# Mutating a nanobody against a glyoxalase superfamily protein

The target is a Glyoxalase/Bleomycin resistance protein/Dioxygenase superfamily protein from Pseudomonadota.

Target sequence: MAETTGLNHLGLAVRDLAQTTAFFTDALGFDEIGRDETYPRTTVTDGTVRLTLWQTDAGAAAFDRRANIGLHHLALTVPSEAALMAIAQKLSATPGVRIAFMPEPMGAGPRKHMMLHEPGGIRIELVWPGA

Starting nanobody, numbered sequentially along the chain: QVQLVESGGGLAKPGGSLRLSCVATGTTVSTAYVGWYRQAPGKDRELVAEINLLGYTKYADSVKGRFTISRDDAKNAVYLQMSDLKSEDTAVYYCNIIVPSGSRRDGDVEDYWGQGTRVTVSS

Modelled complex:
């Protein structure tokens, strides 16, 4: 039995707090549930996952999963194949978002996924687990 | 090896027109995000226009109705037609191509920039 029962929250260091907050709220439909103007930081949730987004200092290095120890990508579950397809269309038209690949089968099973880079460069995978 | 060669910049008078060109080698513009950015002295680089993967265009508010981005897949080129030029359009203009790598390449995007072409609008 694991000593933990789930992810409480994930903190992300972001280059442009307003931009990445808007990606989660406007493109992915998260709710903003907290804010600290002095750090600054925002907190967003989809009702299951809670993310804290923390503004970096000016001049911070770009996101680079290969050169910097830390986050490789963040994977979020979507509720249906139709939702995945709809989100992919919306993201394809969202300024600053870069689709790395459109929805496709994840391995041999029924799962499907896609990958995008949000406007600040963080890599996000969307996964439909297949039923 | 990806190379972007920009051309078409120069001096224009207010109300004039210029057409910027960006020819790509080593990649295909039809399967990429393509765009033009500009940087005026002392300012940050800003988006001017882009074509996304679905072929939809987006323009900065300051150029909407005056500039048109287009893509010629046969020539592997991206264009920016600039009309009704204003002094605030003075900047170095950069071609940008962002190439999705696909899942076999671990879901990367490759960001490529031209060297820039200068546009000066003055009376």
């Amino acid at each position: 039995m694991a000593e933990t029962t789930g992810l409480n929250h994930l903190g992300l260091a972001v280059r442009d707090l307003a931009q990445t907050t808007a990606f989660f709220t406007d493109a992915l439909g998260f709710d903003e549930i907290g804010r600290d103007e002095t750090y600054p930081r925002t907190t967003v949730t989809d009702g299951t996952v809670r993310l804290t987004l923390w503004q970096t200092d000016a001049g911070a290095a770009a996101f680079d999963r290969r050169a910097n120890i830390g986050l490789h990508h963040l994977a979020l579950t979507v509720p249906s194949e139709a939702a995945l397809m709809a989100i992919a269309q919306k993201l394809s038209a969202t300024p600053g978002v870069r689709i790395a690949f459109m929805p496709e089968p994840m391995g041999a099973g029924p799962r499907k996924h896609m990958m995008l880079h949000e406007p600040g460069g963080i890599r996000i995978e969307l996964v439909w687990p297949g039923a | 090896q990806v190379q972007l060669v920009e051309s078409g910049g120069g001096l224009a008078k207010p109300g004039g027109s210029l057409r910027l060109s960006c020819v790509a080698t080593g990649t295909t513009v039809s399967t990429a995000y393509v765009g033009w950015y500009r940087q005026a002295p002392g300012k940050d680089r800003e988006l001017v226009a882009e074509i996304n993967l679905l072929g939809y265009t987006k323009y900065a508010d300051s150029v909407k109705g005056r500039f048109t981005i287009s893509r010629d897949d046969a020539k592997n080129a991206v264009y920016l037609q600039m009309s009704d030029l204003k002094s605030e359009d003075t900047a170095v203009y950069y071609c940008n191509i962002i190439v999705p790598s696909g899942s076999r390449r671990d879901g990367d995007v490759e960001d490529y920039w031209g060297q820039g072409t200068r546009v000066t609008v003055s009376s």

All structures and mutation effects described here are inferred from computer predictions, not measured.

## 1. Y56Q+K58W

In the binder's CDR2, Y56 grazes target A93 and K58 rests against target P95. Does Y56Q+K58W retain, exceed or fall short of the starting design's predicted binding? It exceeds it, and becomes the working design.

Both new residues keep the same partners. Tryptophan's flat face may suit the proline ring better than a flexible lysine does, although either mutation could account for the gain.

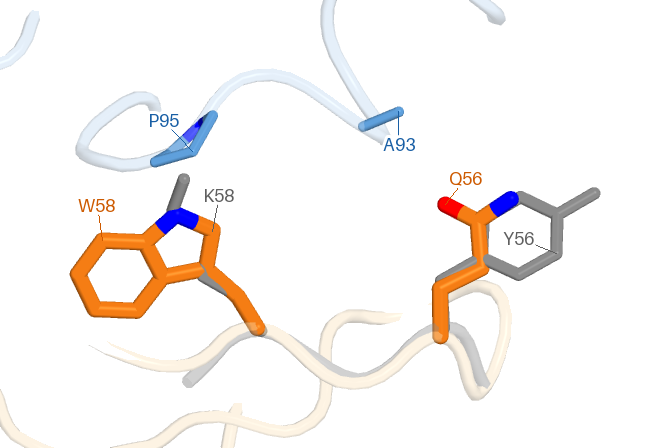
Y56Q+K58W beside target A93 and P95, with old side chains gray, new ones orange and target residues blue. These views use one predicted model apiece and draw its polar contacts as dashes; the description keeps to bonds found in a majority of the models.

## 2. Y33A+G107S

Binder Y33, in CDR1, lies against target R98 and hydrogen-bonds to the backbone of target I99. In CDR3, the backbone of G107 bonds to target H117. Does Y33A+G107S improve recognition? No, predicted recognition worsens greatly, and the working design stands.

The mutant cannot be placed reliably on the target. Alanine lacks tyrosine's ring and hydroxyl, while serine may crowd the loop, so either could be responsible.

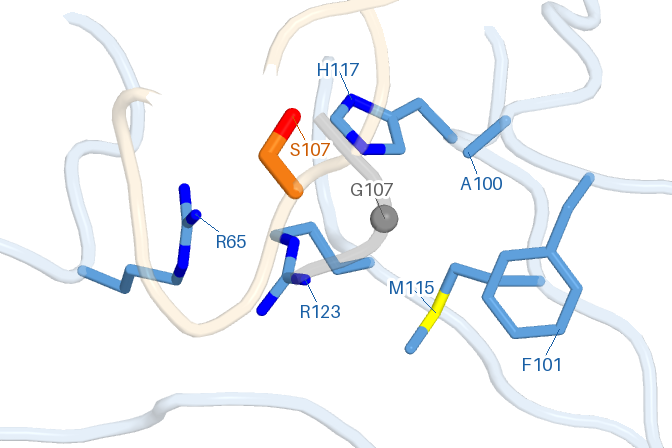
G107S overlaid on the earlier pose, near target R65, F101, H117 and R123.

## 3. E50Y+S103W

Binder E50, in CDR2, forms a salt bridge with target R98, while S103 in CDR3 touches target F101 and hydrogen-bonds to target E104. Is E50Y+S103W predicted to bind more tightly or more loosely than the working design? Far more loosely, so it is set aside.

No dependable complex emerges. Losing the charge opposite the arginine and forcing a large ring into a serine's place are both plausible causes.

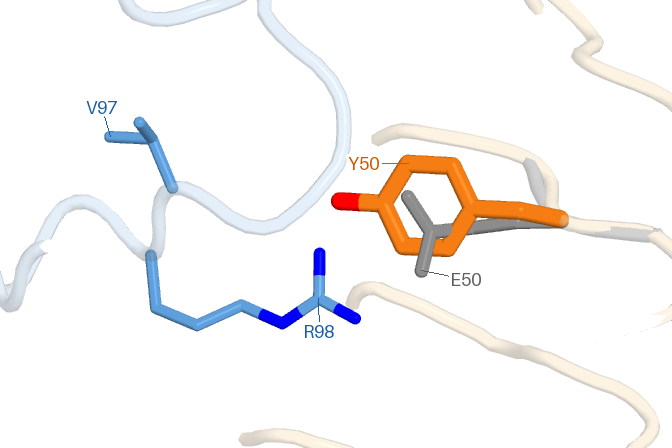
E50Y overlaid on the earlier pose, beside target V97 and R98.

## 4. Y33D

This mutant changes only binder Y33, the partner of target R98 and I99. Does Y33D help or hurt? It hurts predicted binding badly and is dropped.

The binding geometry becomes uncertain. An acid might seem a natural match for arginine, but aspartate probably cannot replace the ring's broad surface or reach the target backbone.

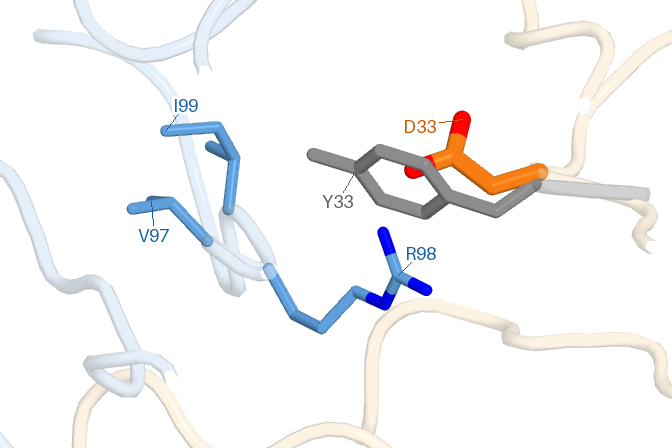
Y33D superimposed on the earlier pose, with target V97, R98 and I99.

## 5. Y33N+P100I

Binder Y33 meets target R98 and I99, and P100 in CDR3 sits against target A100. Does Y33N+P100I show enhanced affinity over the working design? No, predicted affinity is sharply diminished, and neither mutation is kept.

The prediction settles on no trustworthy arrangement. Asparagine can form hydrogen bonds but may be too short here, and removing proline may also loosen CDR3.

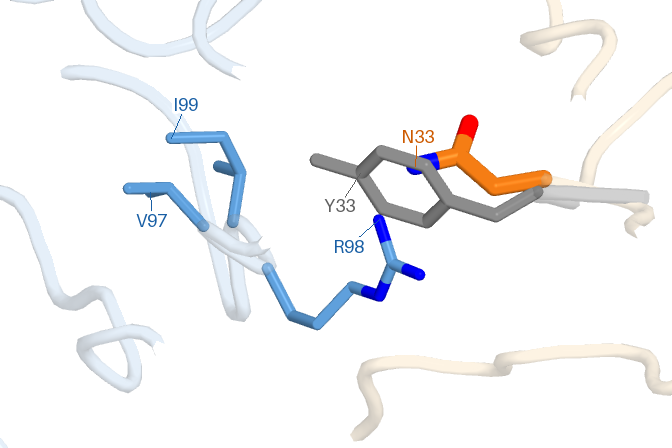
Y33N laid onto the earlier pose, with target V97, R98 and I99.

## 6. P100G+D108N

In the working design's CDR3, P100 contacts target A100, and D108 forms salt bridges with target R65 and R66. How does P100G+D108N affect the favorability of binding? It goes down in the prediction, so the working design is unchanged.

G100 only brushes target I99 and A100, and N108 offers a hydrogen bond to target R65 in place of the salt bridges. Binder S101 gains a backbone bond with target A100, while binder N52 loses its bond to the backbone of target S92. Reduced packing and the missing charge may outweigh the new bonds.

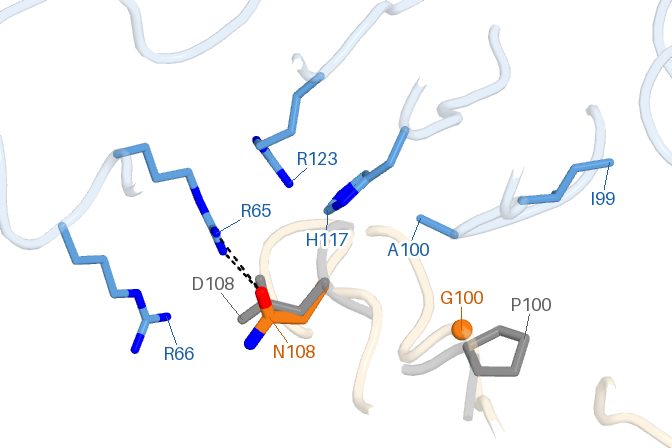
P100G+D108N among target R65, R66, I99 and A100.

## 7. L53N

Binder L53, in CDR2, makes only glancing contact with target I99. Does L53N retain, exceed or fall short of the working design's predicted binding? It falls far short and is discarded.

The mutant has no well-defined position on the target. So light a contact does not explain the loss, though leucine might help shape its own loop.

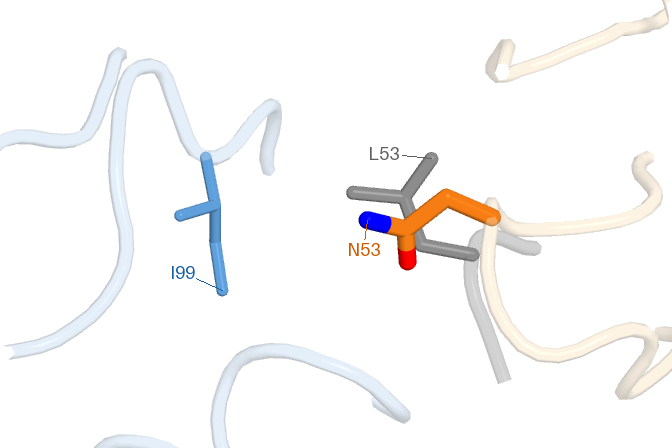
L53N next to target I99.

## 8. G107T

Binder G107 hydrogen-bonds to target H117 through its backbone. Does G107T confer better recognition? No, modelled recognition is much worse, and glycine stays.

No reliable placement is found. Threonine has the same backbone bonding groups, which suggests that the loop needs glycine's small size or its freedom to adopt unusual angles.

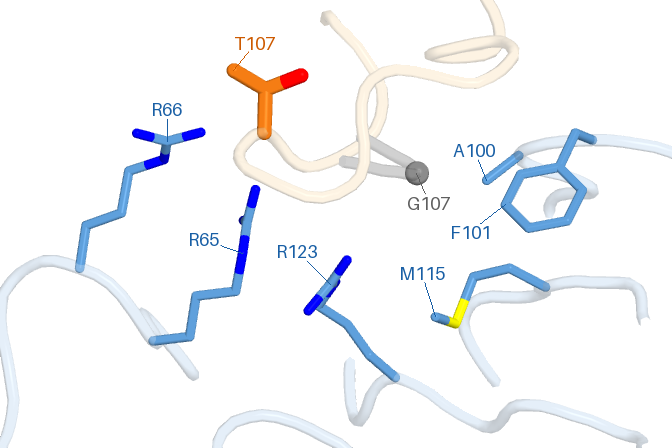
G107T overlaid on the earlier pose, near target R65, R66, F101 and R123.

## 9. Y33I

Binder Y33 supplies both packing against target R98 and a hydrogen bond to the backbone of target I99. Does Y33I help or hurt? It hurts predicted binding severely, and tyrosine remains.

The complex is again uncertain. Hydrophobicity alone appears insufficient, since isoleucine has neither a flat face for the arginine nor a hydroxyl for the backbone.

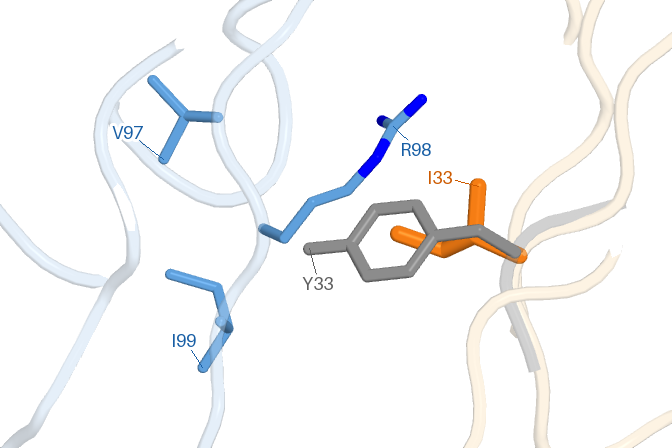
Y33I superimposed on the earlier pose, beside target V97, R98 and I99.

## 10. S101T

Binder S101, in CDR3, lightly touches target A100. Does S101T enhance affinity over the working design? Yes, predicted affinity is enhanced, and the mutation is carried forward.

T101 touches that alanine just as lightly. Elsewhere, binder D106 trades a salt bridge with target R123 for one with target R66, and binder V109 loses its packing against target R98. These shifts do not clearly explain the gain. Threonine's branched side chain may steady the loop.

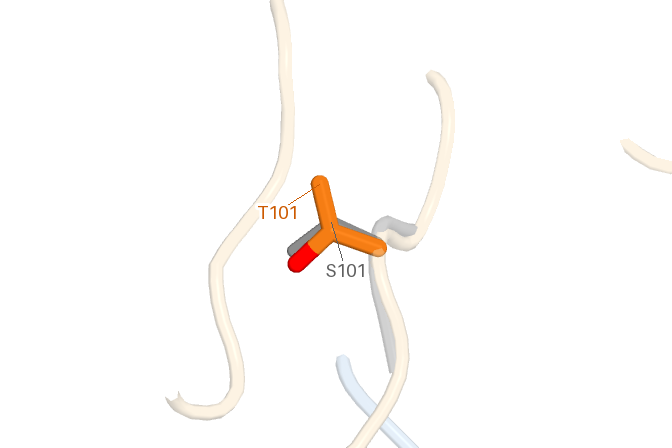
S101T, with no target residue close enough to be drawn.

## 11. W58F+I98W

Binder W58 rests on target P95, and binder I98, in CDR3, lies against target R98. What does W58F+I98W do to the favorability of binding? It goes up in the prediction, and this mutant becomes the working design.

F58 keeps the proline contact, while W98 spreads across target R98, I99, A100 and H117. The binder's framework D44 and CDR2 E50 gain hydrogen bonds to the target backbone at G59 and G96, respectively. Binder D106 moves its backbone bond from target R123 to R65 and loses its salt bridge with target R66, and binder G107 releases target H117. The broader packing of W98 is an appealing explanation, but neither mutation is tested alone.

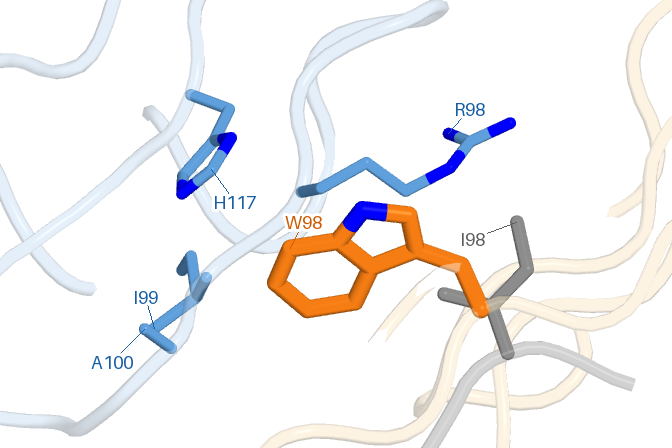
I98W with target R98, I99, A100 and H117.

## 12. F58L

Binder F58 now sits against target P95. Is F58L expected to bind more tightly or more loosely than the working design? Much more loosely, so phenylalanine is kept.

L58 still contacts the proline, so no lost partner accounts for the drop. Aromatic faces often pair well with proline rings, which would fit the presence of tryptophan and phenylalanine here in improved designs.

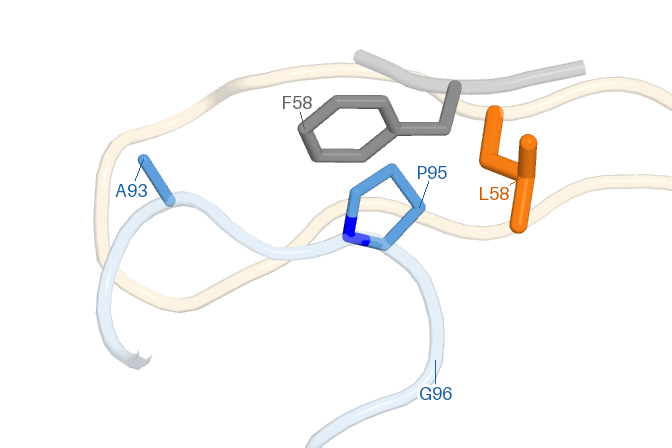
F58L near target A93, P95 and G96.

## 13. Y33W+D108L

Binder Y33 still engages target R98 and I99, whereas binder D108 now only skims target R65 and R66. Does Y33W+D108L retain, exceed or fall short of the working design's computed binding? It falls short by a wide margin and is not adopted.

No convincing binding mode appears. Tryptophan is aromatic but bulkier than tyrosine and lacks its hydroxyl, while leucine removes a negative charge near the arginines. Either could do the damage.

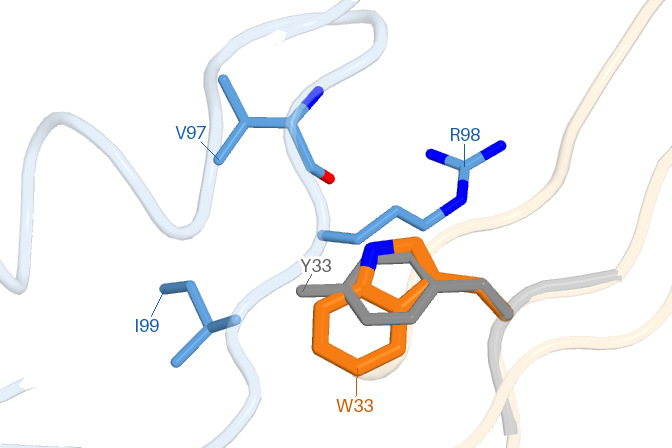
Y33W laid onto the earlier pose, with target V97, R98 and I99.

## 14. G107L

The backbone of binder G107 now hydrogen-bonds to target R66. Does G107L improve recognition? No, predicted recognition deteriorates sharply, and the mutation is left behind.

L107 finds no lasting partner. Binder D44 loses its bond to target G59, binder P100 its packing on target A100, and binder D106 its backbone bond to target R65. As with threonine, adding a side chain probably disturbs the loop's shape.

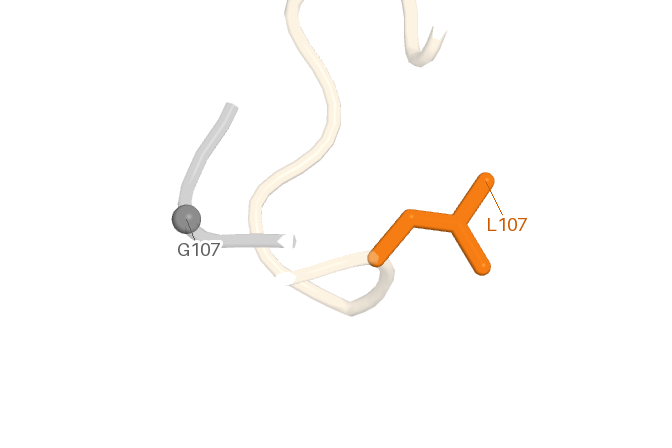
G107L, with the old binder laid onto the new pose and no target residue near enough to draw.

## 15. Q56V

Binder Q56 makes only faint contact with target S92 and A93, both in a helix. Is Q56V predicted to bind more tightly or more loosely than the working design? Far more loosely, so glutamine stays.

V56 has no consistent target contact. Binder E50 loses its bond to the backbone of target G96, and binder D106 its backbone bond to target R65. Short, branched valine may shift CDR2 in a way that glutamine and the original tyrosine do not.

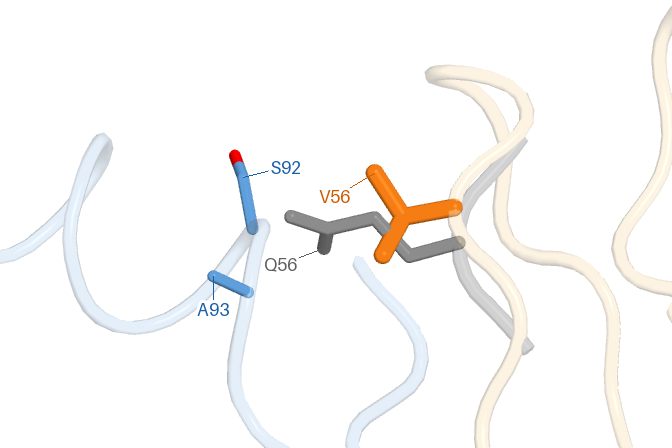
Q56V beside target S92 and A93.

## 16. Y33W+D106E

Binder Y33 contacts target R98 and I99. In CDR3, D106 forms salt bridges with target R65 and R123, and a backbone bond to that same R65. Does Y33W+D106E help or hurt? It hurts predicted binding greatly, and the working design stands.

The mutant's placement is unreliable. Both mutations preserve chemical class but add size, which may spoil closely fitted bonds. Their separate effects are unknown.

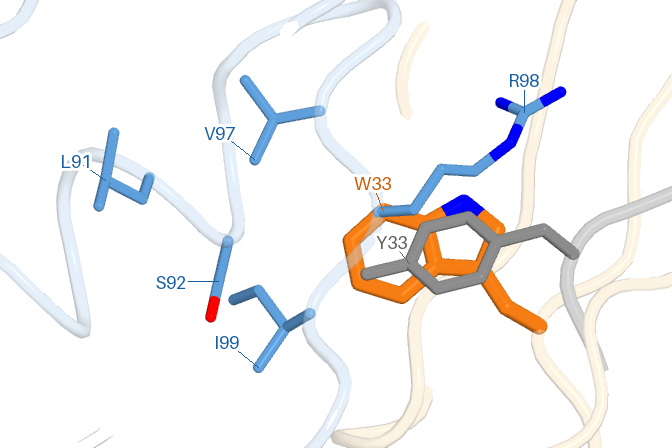
Y33W near target L91, S92, V97, R98 and I99.

## What this target wants from a binder

The best design is mutant 11, which carries Y56Q+K58F+I98W+S101T relative to the start. It is predicted to bind far better than the starting nanobody, with a confidently modelled interface.

Final sequence: QVQLVESGGGLAKPGGSLRLSCVATGTTVSTAYVGWYRQAPGKDRELVAEINLLGQTFYADSVKGRFTISRDDAKNAVYLQMSDLKSEDTAVYYCNIWVPTGSRRDGDVEDYWGQGTRVTVSS

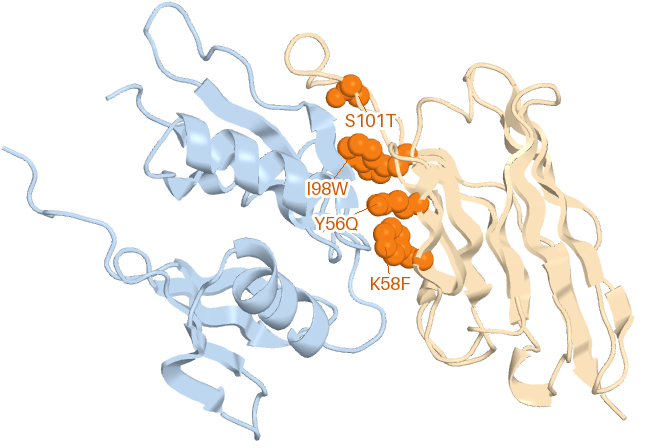
The final complex, with the target pale blue, the binder pale orange and side chains that differ from the start as orange spheres.

The predictions favor aromatic side chains along the target stretch from P95 to A100. On the binder, that means phenylalanine or tryptophan at 58 against the proline, tyrosine at 33 to cover target R98 and bond to the neighboring backbone, and probably tryptophan at 98, whose benefit is never isolated.

The favored design also meets target arginines with acids: binder E50 pairs with target R98, binder D106 with target R65 and R123, and binder E110 with target R65. Binder N52 and L54 hold target S92, while binder P100, G102 and S103 line target A100, F101 and E104. These roles rest mainly on modelled contacts.

The predictions argue against replacing binder Y33, putting leucine at 58, or adding a side chain at G107. They also prefer leucine to asparagine at binder position 53, glutamine to valine at 56, and threonine to serine at 101, so a residue that scarcely meets the target can still matter a great deal.